Engineer: The site on this target centers on a histidine from the motif that holds the catalytic metal in peptide deformylases. The target is a peptide deformylase from unclassified Deltaproteobacteria, and the sequence may be only one domain of it.
Target sequence: MALLEILKYPHPLLKKKCEKVERIDEEVRRLIQDMRETIYHASGIGLAACQVGIPRRIIVVDVTPIDPEKDFFALVNPEVISEEGEMEHEEGCLSVPDCSEKVKRKEKILVRGLSPEGNMIEVSGEGILAIALQHEIDHINGMLILDRISRLKREIYRNKLKKERRKEEKS
The binder is a 64-residue minibinder.
Starting binder sequence: QPPRERRILYMINGHELLLVDAQGNRTIVELDPEEVSEAEARRIFEEILDALEAQGFEVRELKL
Where does it sit, and how far can we trust the picture?

Analyst: That histidine is the target's His135, on a helix. Nearby are the target's Ile128, Ile131 and Ala132, the loop from Ser43 to Ile45, and a strand carrying Glu90 and Glu91. The binder's C-terminal end, Leu62 to Leu64, lies against this region. Both the structures and the verdicts here are a prediction model's reading of the interface; nothing has been measured at the bench.

Engineer: Trial 1 changes the starting design at strand 4 of the binder: arginine 60 to isoleucine. What happens?

Analyst: The substitution is predicted to be neutral, so the starting design remains the best design so far. Arg60's side chain hydrogen-bonds to the backbone of the target's His41; Ile60 only grazes Ser43. Elsewhere, binder Glu61 gains a hydrogen bond to Ser100, while Arg4 loses one to Tyr40. The new bond may partly offset the losses.

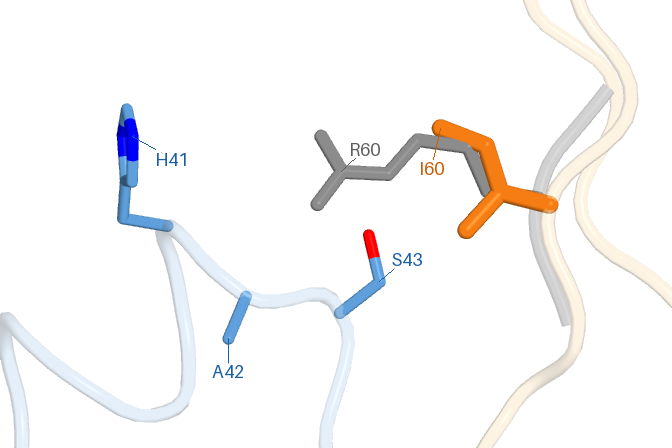
Arginine 60 to isoleucine, with the old side chain gray, the new one orange, and target residues His41, Ala42 and Ser43 blue. Each close-up shows one of several predicted models, with close polar atoms joined by dashes; the text goes by what most predictions agree on, which may be fewer bonds.

Engineer: Trial 2 is at the binder's last residue: leucine 64 to phenylalanine.

Analyst: Computed binding goes up, and Phe64 is carried forward. Leu64 already packs against the target's Ile45, Glu91, Ala132 and His135. Phe64 keeps those contacts and adds Ile128 and Ile131, probably because its larger, aromatic side chain fills more of a greasy pocket.

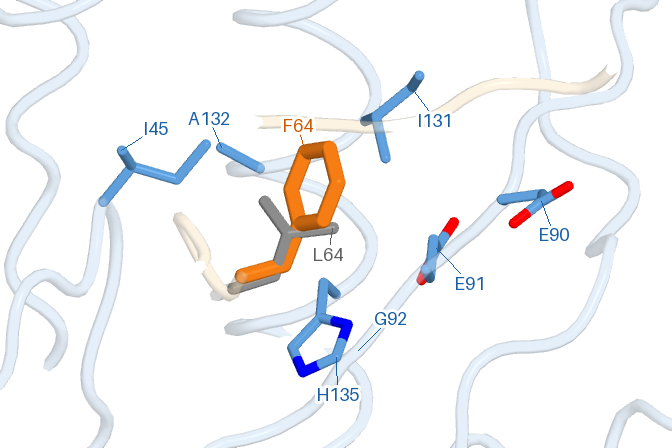
Leucine 64 to phenylalanine, beside target residues Ile45, Glu90, Glu91, Gly92, Ile131, Ala132 and His135.

Engineer: Trial 3 moves to strand 1 of the binder: arginine 7 to histidine.

Analyst: It is predicted to be harmless, but no gain, so Arg7 stays. Arg7 merely brushes the target's Ser43, and His7 has no steady contact at all. Presumably there is little here to lose.

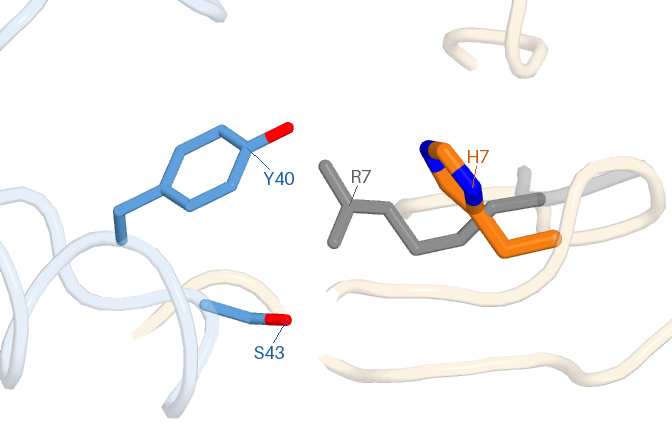
Arginine 7 to histidine, near target residues Tyr40 and Ser43.

Engineer: Trial 4 pairs two substitutions: isoleucine 12 to alanine on strand 1, and phenylalanine 64 to serine.

Analyst: The pair is predicted to be strongly deleterious and is dropped. The model no longer places the binder with any confidence, so there are no new contacts to read. Ile12 only skims the target's Glu90, whereas Phe64 fills the pocket around Ile128, Ile131 and His135. Small, polar serine probably leaves that pocket empty, though the trial cannot separate the two changes.

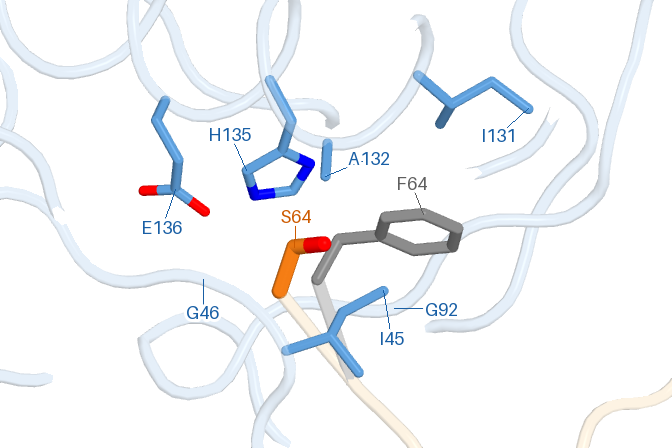
Phenylalanine 64 to serine, with target residues Ile45, Gly46, Gly92, Ile131, Ala132, His135 and Glu136.

Engineer: Trial 5 also has two: asparagine 13 to leucine on strand 1, and arginine 60 to tyrosine.

Analyst: Together they are predicted to diminish binding, and neither is kept. Asn13 packs on the target's His89 and its side chain hydrogen-bonds to the backbone of Glu90; Leu13 keeps only the packing, as expected of a side chain that cannot hydrogen-bond. Tyr60 loses Arg60's bond to the His41 backbone. Blame can't be divided between them.

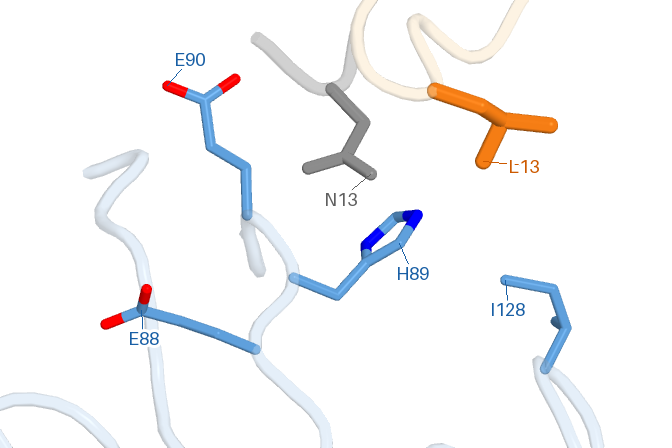
Asparagine 13 to leucine, near target residues Glu88, His89, Glu90 and Ile128.

Engineer: In trial 6 the best design so far takes one substitution, isoleucine 12 to leucine.

Analyst: No real change in computed binding, so Ile12 stays. Both side chains just skim the target's Glu90. The two are alike in size and greasiness, which likely explains the tie, even though nearby Gly14 loses its backbone hydrogen bond to Glu90.

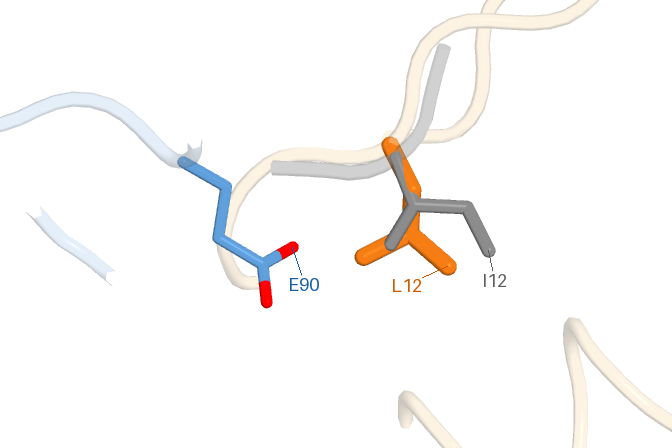
Isoleucine 12 to leucine, beside target residue Glu90.

Engineer: Trial 7 repeats isoleucine 12 to leucine and adds leucine 62 to glutamine, in the C-terminal loop.

Analyst: This combination is predicted to be harmful and is set aside. Since Leu12 alone is neutral on the same background, suspicion falls on Gln62. Leu62 packs on the target's Pro65 and Ile66. Gln62 gains hydrogen bonds to the backbone of Ser43 and Gly44 but loses Pro65, and polar glutamine probably suits this greasy patch less well.

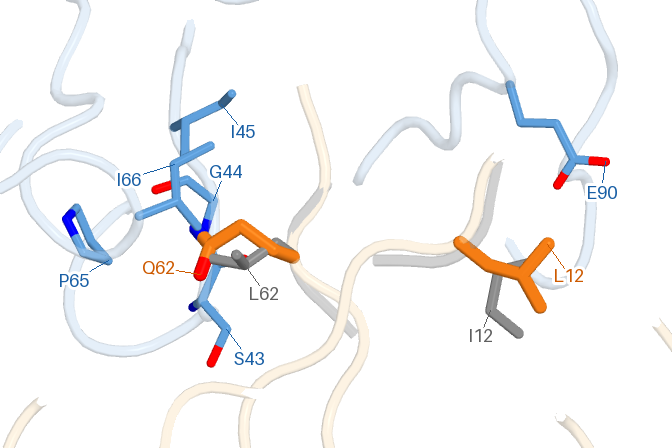
Leucine 62 to glutamine and isoleucine 12 to leucine, with target residues Ser43, Gly44, Ile45, Pro65, Ile66 and Glu90.

Engineer: Trial 8 combines leucine 17 to alanine on strand 2 with glutamic acid 47 to alanine on helix 1.

Analyst: The pair is predicted to be beneficial, and both alanines are carried forward. Neither position touches the target steadily before or after, so the contacts don't explain the gain, nor show which substitution matters.

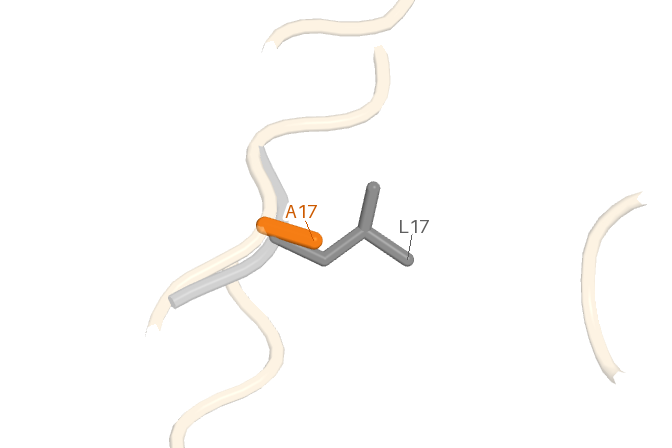
Leucine 17 to alanine, with no target residue close enough to be drawn.

Engineer: Trial 9 joins glutamine 1 to glutamic acid, at the binder's start, with leucine 62 to methionine.

Analyst: Predicted binding holds level, and the best design so far is unchanged. Residue 1 touches nothing steadily in either form. Met62 still packs on the target's Ile66 but gives up Pro65; it is greasy like leucine, which may be why it is tolerated.

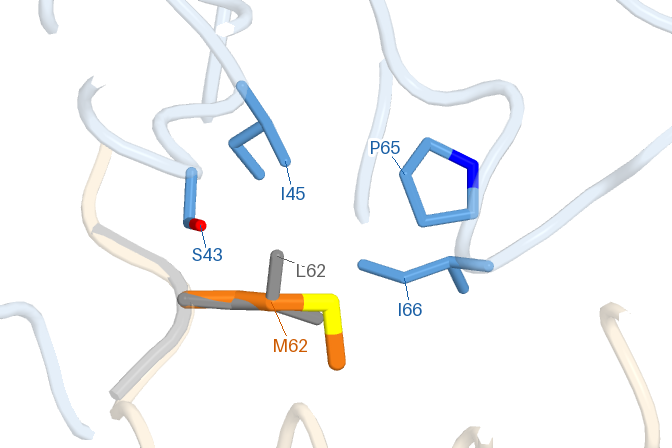
Leucine 62 to methionine, near target residues Ser43, Ile45, Pro65 and Ile66.

Engineer: Trial 10 reverses a charge in a binder loop: glutamic acid 35 to lysine.

Analyst: The model calls it neutral, and Glu35 remains. Neither side chain has a steady target contact, so the charge probably has little to act on.

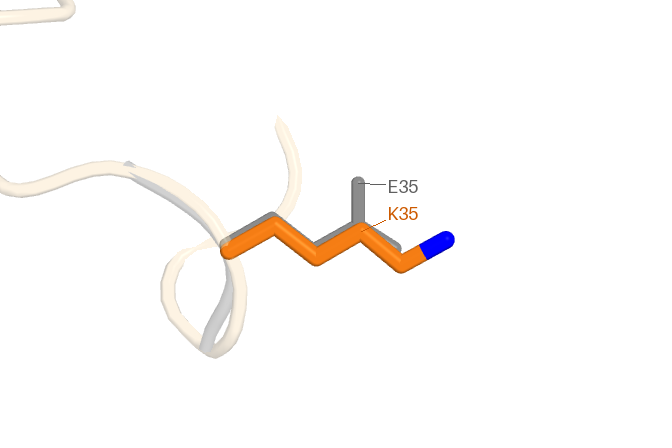
Glutamic acid 35 to lysine, with no target residue close enough to be drawn.

Engineer: Trial 11 changes two strand residues, methionine 11 to histidine and valine 20 to leucine.

Analyst: Computed binding goes down, and both are rejected. Met11 packs on the target's Ile66 and His89. His11 keeps Ile66 and trades the His89 packing for a hydrogen bond, while Leu20 packs on Pro65, which Val20 hardly reaches. Several contacts are gained and only Gly14's bond to Glu90 is lost, so the contacts don't account for the drop.

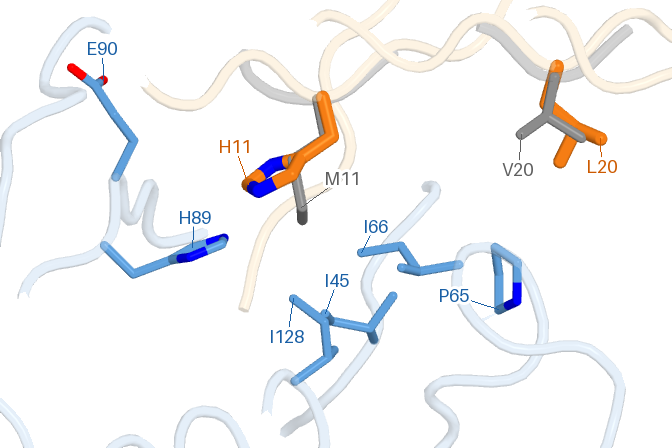
Methionine 11 to histidine and valine 20 to leucine, near target residues Ile45, Pro65, Ile66, His89, Glu90 and Ile128.

Engineer: Trial 12 returns to the last residue: phenylalanine 64 to histidine.

Analyst: It is predicted to be deleterious, so Phe64 stays. His64 still packs on the target's Ile45, Glu91 and His135, and its side chain bonds to the backbone of Gly92. It loses Ile128, Ile131 and Ala132, however. Histidine is aromatic but smaller and more polar, likely a poorer filling for this pocket.

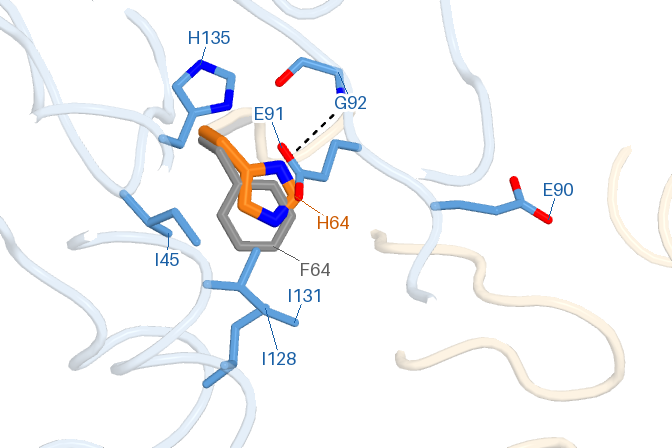
Phenylalanine 64 to histidine, with target residues Ile45, Glu90, Glu91, Gly92, Ile128, Ile131 and His135.

Engineer: Trial 13 takes neighbors: glutamic acid 61 to leucine and leucine 62 to asparagine.

Analyst: A large predicted loss; neither is kept. The model has no trustworthy placement for the altered binder. Glu61 lightly touches the target's Ser43, Gly92 and Ser100, while Leu62 packs on Pro65 and Ile66. Asparagine is probably too polar for that second spot, but the effects remain tangled.

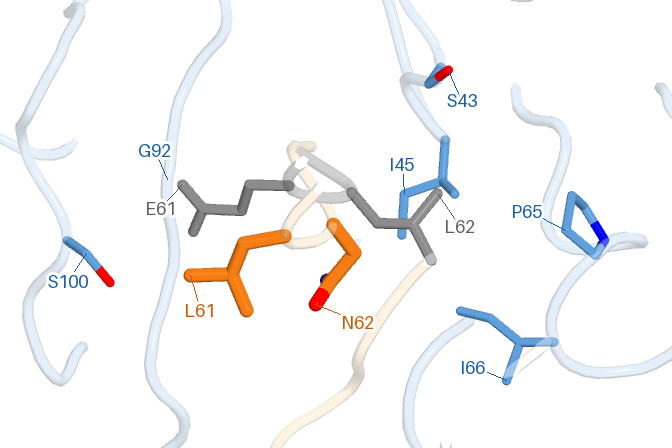
Leucine 62 to asparagine and glutamic acid 61 to leucine, near target residues Ser43, Ile45, Pro65, Ile66, Gly92 and Ser100.

Engineer: Trial 14 couples glutamic acid 38 to aspartic acid on helix 1 with phenylalanine 64 to arginine.

Analyst: Together they are predicted to be severely harmful, and the best design so far stands. Arg64 gains a salt bridge with the target's Glu91 but no longer packs on Ile128. Asp38 loses Glu38's salt bridge with Lys102, perhaps because its side chain is shorter. The trial doesn't say which change costs more.

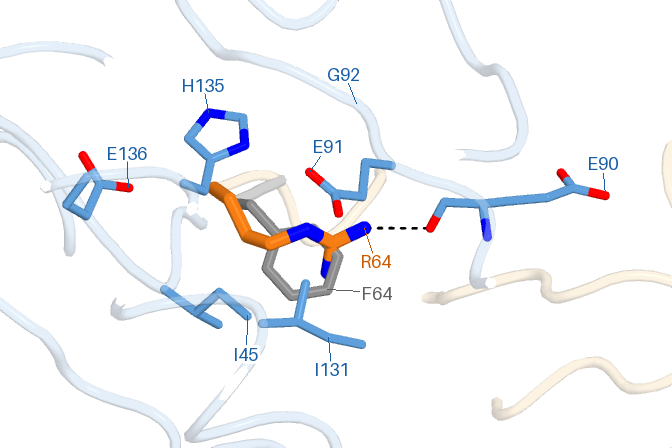
Phenylalanine 64 to arginine, with target residues Ile45, Glu90, Glu91, Gly92, Ile131, His135 and Glu136.

Engineer: Trial 15 is a single substitution, leucine 62 to histidine.

Analyst: It is predicted to diminish binding greatly, and Leu62 remains. His62 hydrogen-bonds to the backbone of the target's Ser43 and packs on Gly44, Ile45 and Pro65, but loses Ile66. Arg26 and Lys63 each lose a hydrogen bond too. A polar ring seems a poor trade for leucine here.

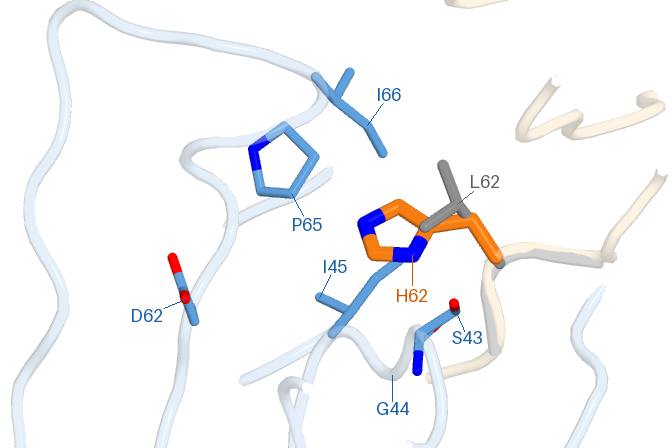
Leucine 62 to histidine, near target residues Ser43, Gly44, Ile45, Asp62, Pro65 and Ile66.

Engineer: Trial 16 brings leucine 9 to glutamic acid on strand 1 and glutamic acid 61 to glutamine on strand 4.

Analyst: The pair is predicted to boost binding, and both are carried forward. Leu9 barely meets the target's Ser43; Glu9 packs on it and hydrogen-bonds to it. Gln61 hydrogen-bonds to Ser100, and Arg7 now bonds to Ser43 and the His41 backbone. Polar side chains probably suit these serines better, though credit is shared.

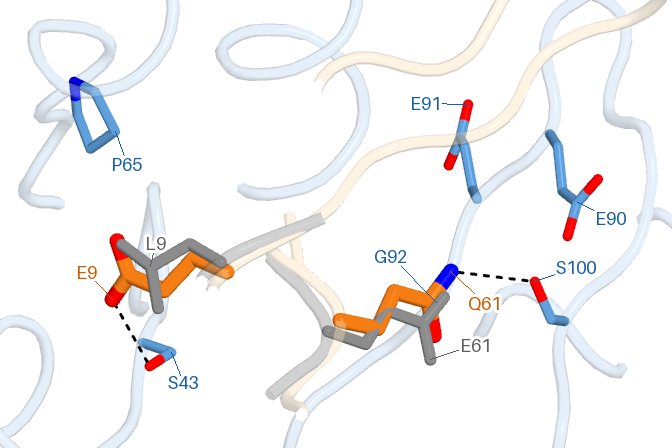
Glutamic acid 61 to glutamine and leucine 9 to glutamic acid, with target residues Ser43, Pro65, Glu90, Glu91, Gly92 and Ser100.

Engineer: Which design finishes best?

Analyst: The one from trial 16, predicted to be far better than the start. It carries Glu9, Ala17, Ala47, Gln61 and Phe64.
Final binder sequence: QPPRERRIEYMINGHEALLVDAQGNRTIVELDPEEVSEAEARRIFEAILDALEAQGFEVRQLKF

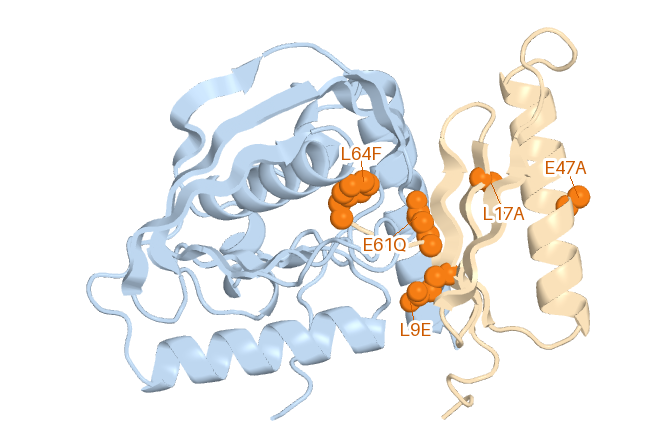
The whole final complex, with the target pale blue, the binder pale orange, and the side chains that differ from the start as orange spheres.

Engineer: What does this target want from a binder?

Analyst: The predictions favor a large, greasy, aromatic side chain at binder position 64, in the pocket formed by Ile45, Ile128, Ile131, Ala132 and His135. Phenylalanine beats leucine and histidine there; serine and arginine fail only in company with other changes. Position 62 wants a greasy side chain against Pro65 and Ile66: leucine is best supported and methionine seems tolerated, while glutamine and histidine are costly despite new hydrogen bonds.

Around Ser43 and Ser100, polar residues at 9 and 61 look favorable as a pair. Keeping Met11 and Asn13 is the cautious choice, since their replacements do worse, but only in pairs. The salt bridges from Glu38 to Lys102 and Arg42 to Glu90 persist in the final model, as do Lys63's backbone bonds to Ser43 and Ile45; none of these is tested alone. Position 60 is more forgiving, as isoleucine is neutral in the starting design. Above all, avoid trading greasy packing at 62 or 64 for a polar contact.